A tyrosine on one of the target's helices is the landmark of this binding site, a large aromatic ring among leucines, alanines and several acidic side chains. The target is a Gcp-like domain-containing protein from Candidatus Falkowbacteria, possibly a single domain of it, and the binder is an antibody Fv.

Target: MNLVIATENNKYFAVGLGGRKLQSFEILEERYQQSERLLDEIEKIIKKDKNELSDLGRIIVVIGPGDFSALRIGVATANALAYSLGIEVVGVRLNTWWLYLSYEQRLKKVWKVGLRQAQADTSKVKWVEPEYGREPNIG

Starting design: VH: QVQLKESGPGLVAPSQSLSITCTVSGFKHIFGKDNWVRQPPGKGLEWLGMIEAKGKTTYNSALKSRLSISKDNSKSQVFLKMNSLHTDDTARYYCARALLFVMKYWGQGTTLTVSS VL: DIQMTQSPASLSASVGETVTITCRASGNIRNIFAWYQQKQGKSPQLLVYYASILKDGVPSRFSGSGSGTQYSLKINSLQPEDFGSYYCQHDVGGLWTFGGGTKLEIK

Predicted structure:
């Protein structure tokens, strides 16, 4: 069972759950208190399909490009869950062309790429970092 | 909104046992952890232990021989029991709910005085 | 068990000053690390989690930094409401440890 988390901007976040295919997902346009709501929506989507937290075997998370603060919330949540459950985490970098897609379609691309990356990478990574093209310009 | 409230005896004699109750209200997270933390007068915070949603407990190694944490999900209550009290156990006792690795929600605390 | 050494134990500063509080861990804690503020007579409150992420509503004059074994909380341009006690905290393997605390007092 895989969980996907996307928080690349402060206009929305998305969570999804499934096996080989993305079965269930939620797109939420919440501009504040993302970290509190993210955990609630993860619990909701797991219970929606009558799954348990222990059914998770992998977390897929968007690592960028995007808003620094928003990305850190999603990546930190994914890392903490993976650590707590003893499961792997896979970081997915957004393709520039995906930024023209709807949030739903973008999440499906992240899902497909994340699964492909997990199958190709045998390292079983338990921790990821957000990726920035360059350091923030601090005036 | 998650709220926590501690209730306890206030004053207990040395060598006796303490029992403090934390009543938790609001929505539940399946990975929430309920923690006990104490603070002696004028001193810092000391983590005592926690209980996970499924009932697994973990204790501060220095105190674990005297501690017991349990819960009653039907009453939304978490219990701290501490045996063989000493005057050094005088402190304000907090319950706190952690989301993953952060104690996001804290009760107001309840004061325990251990005195003859 | 991983030990936390928080410094300084107390600090006097004036409104408008910048201060830094540090915590050093005896082993790598992989940024599973938080800062709490406790005002006199109140419960602790979360300020910073995962070493550098501000909790919603915390003023931007607060910032957390660090990695591995050394972590810092910086408060720029102190305000009257910032005086109180500060604690670092980590979780490794389900064992939670607080730093010894820093009492921040008005000069």
């Amino acid at each position: 069972m895989n969980l996907v988390i996307a928080t690349e901007n402060n206009k929305y976040f998305a969570v999804g759950l499934g096996g080989r295919k993305l079965q269930s997902f939620e797109i939420l346009e919440e501009r504040y208190q993302q970290s509190e709501r993210l955990l609630d929506e993860i619990e909701k989507i797991i219970k929606k399909d009558k799954n348990e937290l222990s059914d998770l075997g992998r977390i897929i998370v968007v690592i960028g490009p995007g808003d620094f603060s928003a990305l850190r919330i999603g990546v930190a949540t994914a890392n903490a869950l993976a650590y707590s459950l003893g499961i792997e985490v896979v970081g997915v970098r957004l393709n520039t062309w995906w930024l023209y897609l709807s949030y739903e379609q973008r999440l499906k691309k992240v899902w497909k790429v994340g699964l492909r990356q997990a199958q190709a990478d045998t390292s079983k990574v338990k921790w990821v970092e957000p990726e920035y093209g360059r350091e923030p310009n601090i005036g | 909104q998650v709220q926590l409230k501690e209730s306890g005896p206030g004053l207990v004699a040395p060598s006796q046992s303490l029992s403090i109750t934390c009543t938790v209200s609001g929505f539940k997270h399946i990975f929430g952890k309920d923690n006990w933390v104490r603070q002696p007068p004028g001193k810092g915070l000391e983590w005592l232990g926690m209980i996970e949603a499924k009932g697994k407990t973990t204790y501060n190694s220095a105190l674990k021989s005297r501690l017991s944490i349990s819960k009653d999900n039907s009453k939304s209550q978490v219990f701290l029991k501490m045996n063989s009290l000493h005057t050094d156990d005088t402190a304000r006792y907090y319950c706190a709910r952690a989301l993953l690795f952060v104690m996001k929600y804290w009760g107001q605390g309840t004061t325990l005085t251990v005195s003859s | 068990d991983i030990q936390m050494t928080q410094s300084p134990a107390s600090l006097s500063a004036s409104v408008g000053e910048t201060v830094t509080i540090t915590c050093r861990a005896s082993g790598n804690i992989r940024n599973i690390f938080a800062w709490y503020q406790q005002k006199q007579g109140k419960s602790p409150q979360l300020l910073v989690y995962y070493a550098s992420i501000l909790k919603d509503g915390v003023p931007s004059r607060f910032s957390g930094s660090g990695s591995g074994t050394q972590y810092s909380l910086k408060i720029n341009s102190l305000q009257p409401e910032d005086f109180g006690s500060y604690y670092c905290q980590h979780d490794v393997g389900g064992l939670w440890t607080f730093g010894g605390g820093t009492k921040l007092e008005i000069k």

All structures and binding outcomes here are computed, and none is measured. Binder residues carry a VH or VL prefix and target residues carry none; numbering runs sequentially along each chain, without an antibody scheme. Each variant is built on the best design so far, the incumbent, and compared with it.

The first variant is VH I30L + VH L100E. VH I30 rests against E43 and L53, with a backbone hydrogen bond to E43, while VH L100 in CDR-H3 lies on L39, A80 and L81. The prediction is that the pair weakens binding. No reliable pose emerges. A charge on that nonpolar patch is a plausible culprit, though the two substitutions cannot be separated.

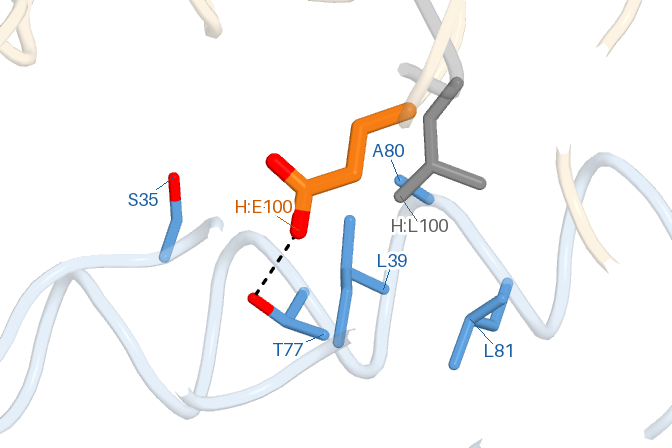
VH L100E near S35, L39, T77, A80 and L81, with the old side chain gray, the new one orange and target residues blue. These views use one predicted model apiece and draw its polar contacts as dashes; a bond that most other predictions lack is treated as absent in the text.

VH F31L + VL Y50P replaces two aromatics. VH F31 in CDR-H1 touches L39, L53 and L81, and VL Y50 in CDR-L2 covers A76 and A80. This form is predicted to grip the target less tightly. Its placement is uncertain, but both new residues offer less surface, and proline may also distort its loop.

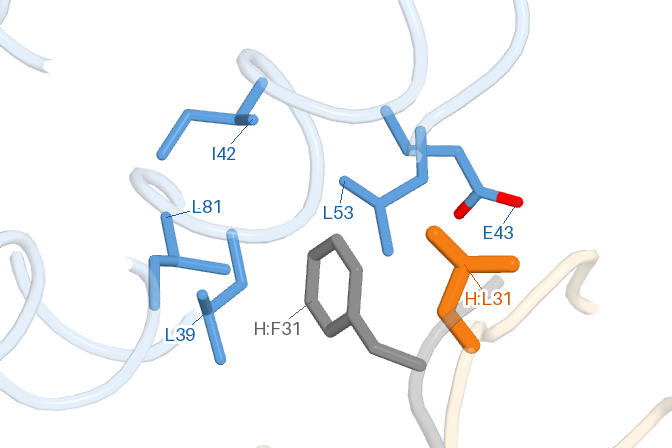
VH F31L, overlaid on the earlier pose, with L39, I42, E43, L53 and L81.

VH F31A changes only the ring that meets those three leucines. In this variant, predicted recognition of the target is poorer. There is no dependable pose, and a methyl group is probably too small to span the leucines.

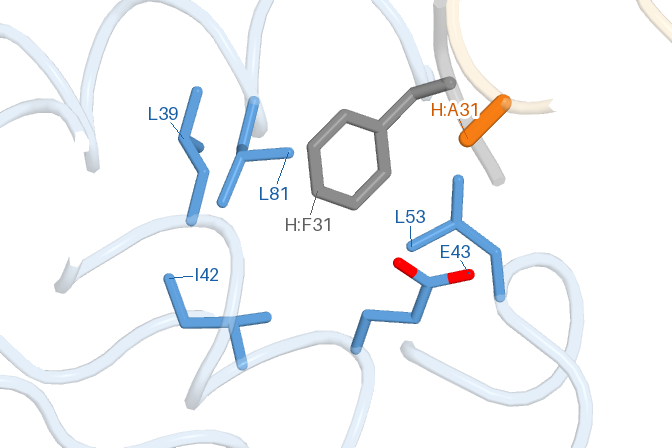
VH F31A, overlaid on the earlier pose, among L39, I42, E43, L53 and L81.

VH H29L + VH Y105S alters two hydrogen-bonding residues: the histidine pairs with D40 and the tyrosine with E36. Following these substitutions, the modelled complex is less stable. Its geometry is unresolved, and losing either bond to the acidic helix could be responsible.

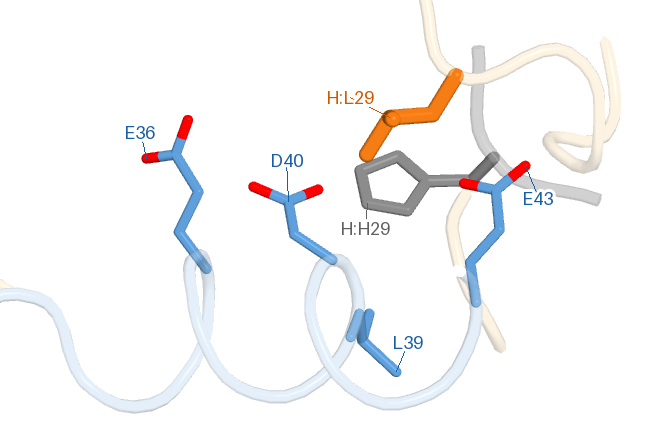
VH H29L, overlaid on the earlier pose, beside E36, L39, D40 and E43.

VH L100D + VL S52T changes the leucine on L39, A80 and L81, along with a CDR-L2 serine that hydrogen-bonds to R72. When the pair enters the incumbent, predicted binding is weakened. Again the binder cannot be placed with confidence. Both acids tried at VH 100 accompany a loss, suggesting that the patch disfavors negative charge, although neither is tested alone.

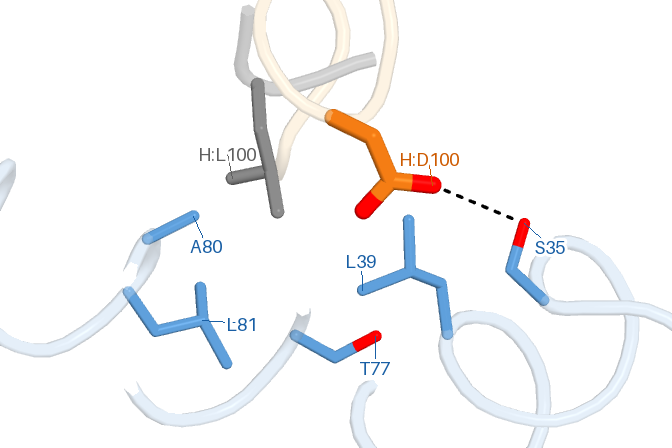
VH L100D with S35, L39, T77, A80 and L81.

VH A53S + VL K55R involves residues in CDR-H2 and CDR-L2 that have no lasting contact with the target. The expectation is that the pair strengthens binding, and this variant replaces the starting design as incumbent. Neither new side chain engages the target steadily, so the contacts do not explain the gain.

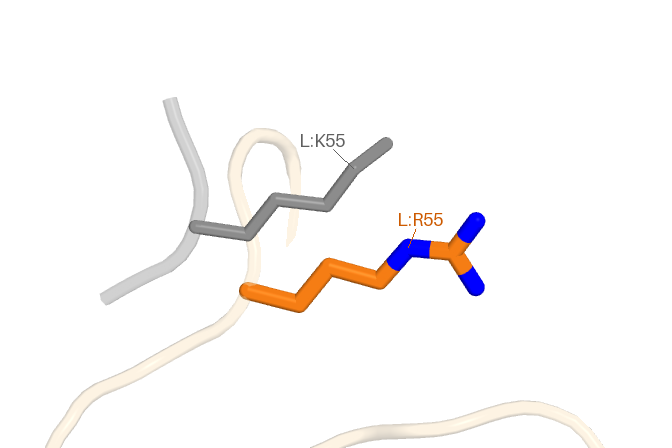
VL K55R, with no target residue near enough to draw.

VH K104R exchanges the CDR-H3 lysine that forms a salt bridge with E36. The arginine form is predicted to grip more tightly and is carried forward. It keeps the bridge and also lies against E36, probably helped by its broad, flat guanidinium group. Elsewhere, VH H29 settles against E43, and VL Y49 gains hydrogen bonds to Q34 and the backbone of S35.

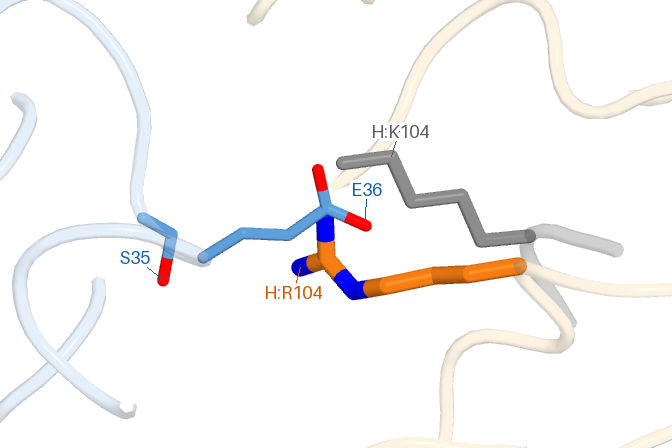
VH K104R beside S35 and E36.

VH H29S shortens the histidine, which now touches L39 and E43 and hydrogen-bonds to D40. In this variant, computed recognition is better, making it the incumbent. The serine hydrogen-bonds to E43, VL I32 reaches W127, and VL S52 picks up a backbone hydrogen bond to R72. A small polar group may let the whole Fv seat more comfortably.

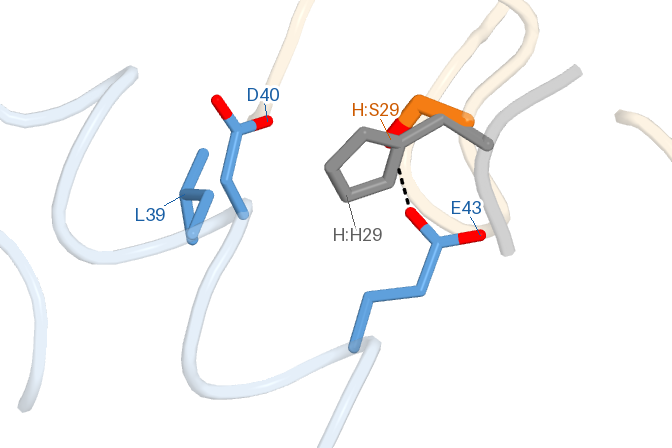
VH H29S with L39, D40 and E43.

VL N31K replaces a CDR-L1 asparagine that only grazes W127. Following the substitution, the complex is predicted to be less stable. The lysine forms a salt bridge with E129, and VL Y50 gains contact with N79, but VH F101 leaves Y83 and S84, and VL I32 leaves W127. The new charge pair apparently does not repay the lost packing.

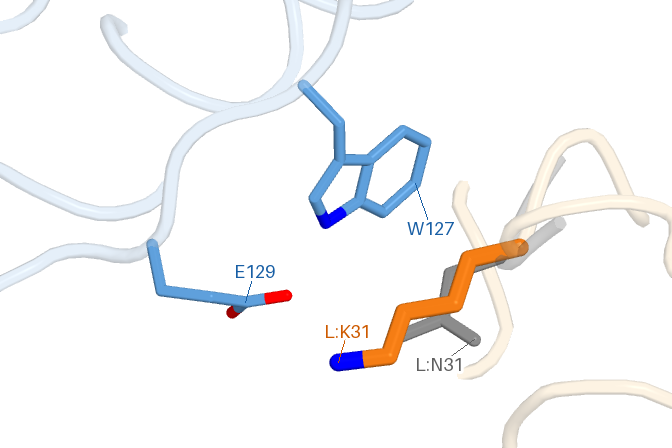
VL N31K near W127 and E129.

VH F31D puts an acid in place of the ring now nestled among L39, I42, E43, L53 and L81. When it is introduced into the incumbent, modelled binding is weakened. The aspartate finds no steady partner and the pose shifts: VH L100 and VH F101 move onto L53, while VH S29 and VH I30 let go of E43. As with leucine and alanine here, the likely problem is the loss of a large hydrophobic anchor.

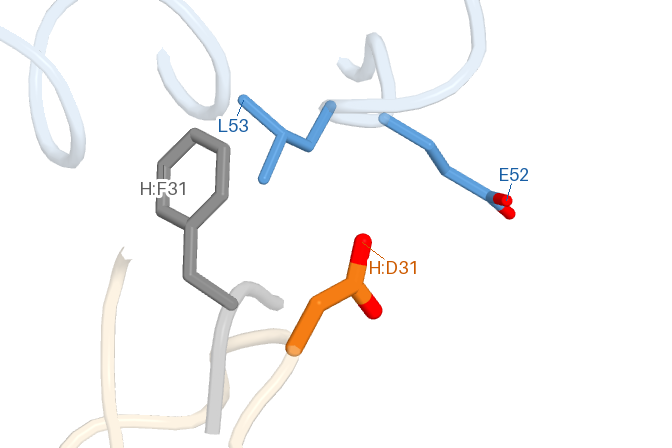
VH F31D with E52 and L53, the old binder overlaid on the new pose.

VL D56N neutralizes a CDR-L2 aspartate that leans on Q34 and makes a backbone hydrogen bond to it. The prediction is that this weakens binding. Asparagine still touches Q34 but loses the bond. VH F101 comes away from A80, Y83 and S84, which may outweigh new contacts from VH L99 to E36 and L39 and from VL Y50 to T77.

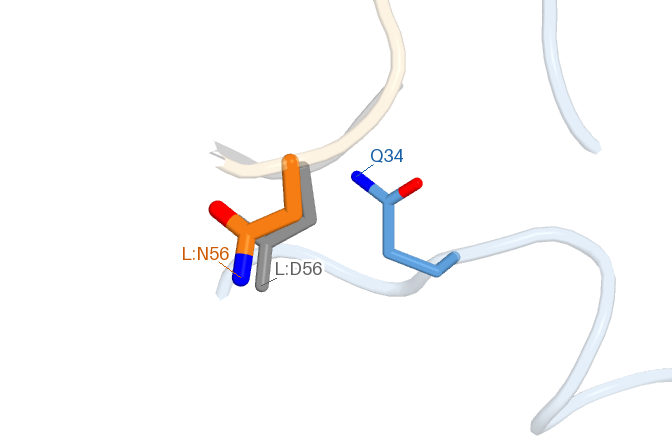
VL D56N next to Q34.

VL N31K + VL D91Y changes the asparagine grazing W127 and a CDR-L3 aspartate that just brushes Y83. This form is expected to grip far less tightly. The lysine has no steady contact, and the tyrosine hardly reaches S84. VH F101 loses Y83 and S84, and VL S52 loses its backbone bond to R72. Since VL N31K alone costs less, VL D91Y seems to add damage, perhaps through its bulk.

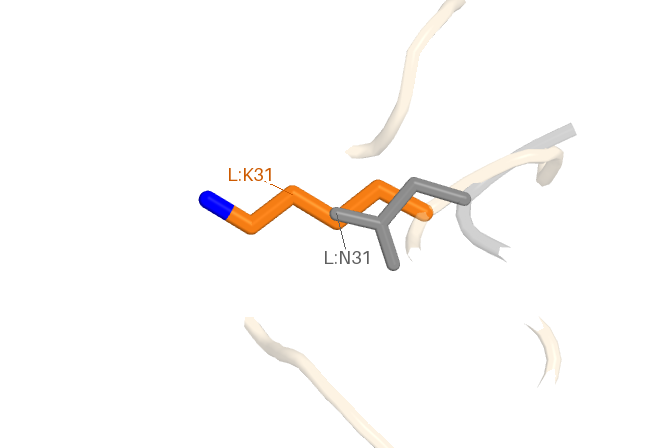
VL N31K, the old binder overlaid on the new pose, with no target residue close enough to draw.

VL R30Y + VL D91Y combines the same CDR-L3 substitution near Y83 with a change to the CDR-L1 arginine lying across Y83 and W127. In this variant, predicted recognition is far poorer. No trustworthy pose is available. Arginine often packs well on aromatic rings, so its removal may matter, but VL D91Y could also account for the drop.

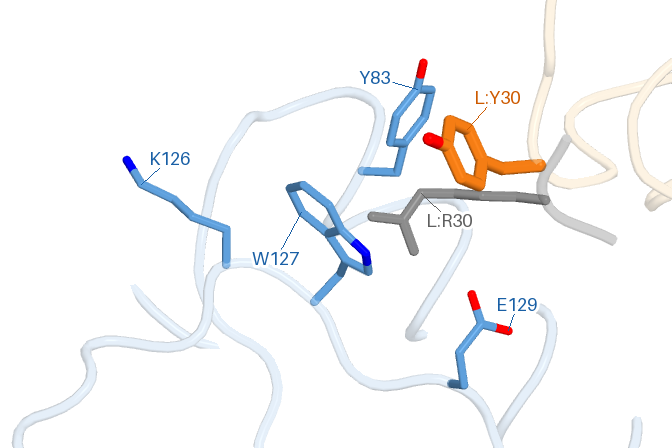
VL R30Y with Y83, K126, W127 and E129.

VH S29K replaces the serine that hydrogen-bonds to E43. Following this substitution, the computed complex is much less stable. Despite the acids on that helix, lysine holds no steady contact, and the backbone bonds from VL S52 to R72 and VL D56 to Q34 disappear. Fit seems to matter more here than complementary charge.

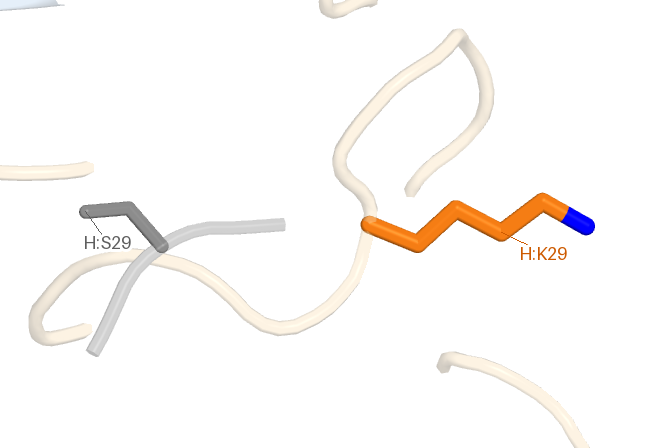
VH S29K, the old binder overlaid on the new pose, with no target residue within drawing range.

VL S52N + VL D91Y changes the serine with a backbone bond to R72 and the aspartate brushing Y83. When both enter the incumbent, predicted binding is greatly weakened. The pose is too uncertain to read. Every variant containing VL D91Y falls steeply, which casts suspicion on the tyrosine and leaves the effect of VL S52N unknown.

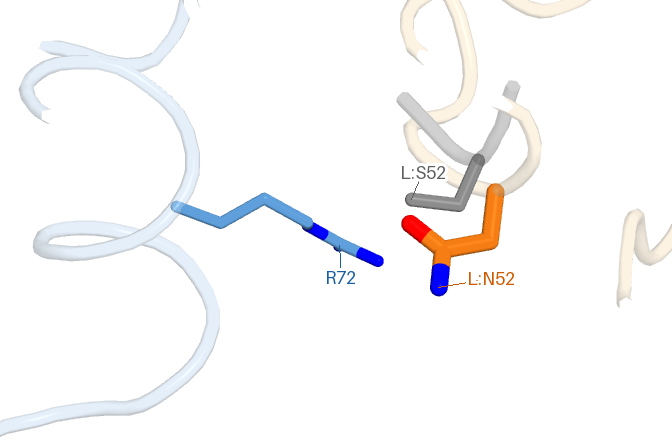
VL S52N, overlaid on the earlier pose, beside R72.

The best design overall is VH H29S + VH A53S + VH K104R + VL K55R. It is predicted to bind far better than the start, with a confidently modelled interface.

Final design: VH: QVQLKESGPGLVAPSQSLSITCTVSGFKSIFGKDNWVRQPPGKGLEWLGMIESKGKTTYNSALKSRLSISKDNSKSQVFLKMNSLHTDDTARYYCARALLFVMRYWGQGTTLTVSS VL: DIQMTQSPASLSASVGETVTITCRASGNIRNIFAWYQQKQGKSPQLLVYYASILRDGVPSRFSGSGSGTQYSLKINSLQPEDFGSYYCQHDVGGLWTFGGGTKLEIK

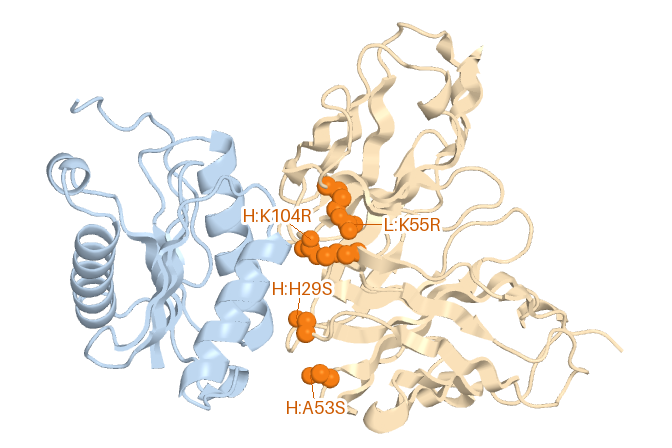
The whole final complex, target pale blue and binder pale orange, with side chains that differ from the start as orange spheres.

The predictions favor a binder with large hydrophobic side chains at its center: phenylalanine at VH 31 against L39, I42, L53 and L81, leucine at VH 100 on L39, A80 and L81, and phenylalanine at VH 101 on A80, Y83 and S84. Along the acidic helix they prefer a small hydrogen-bonding serine at VH 29 for E43 and arginine at VH 104 for E36. In the favored pose, VL R30 and VL I32 cover Y83 and W127, VL Y50 covers A76 and A80, VL S52 holds R72, and VL Y49 and VL D56 hold Q34. VH S53 and VL R55 are favored as a pair, for no visible reason.

The same predictions argue against shrinking VH 31, placing acids on the leucine patch, putting lysine at VH 29 or VL 31, swapping VL D56 for asparagine and, probably, introducing tyrosine at VL 91. They also favor checking the whole interface after each substitution, because a new salt bridge can come at the price of packing around Y83.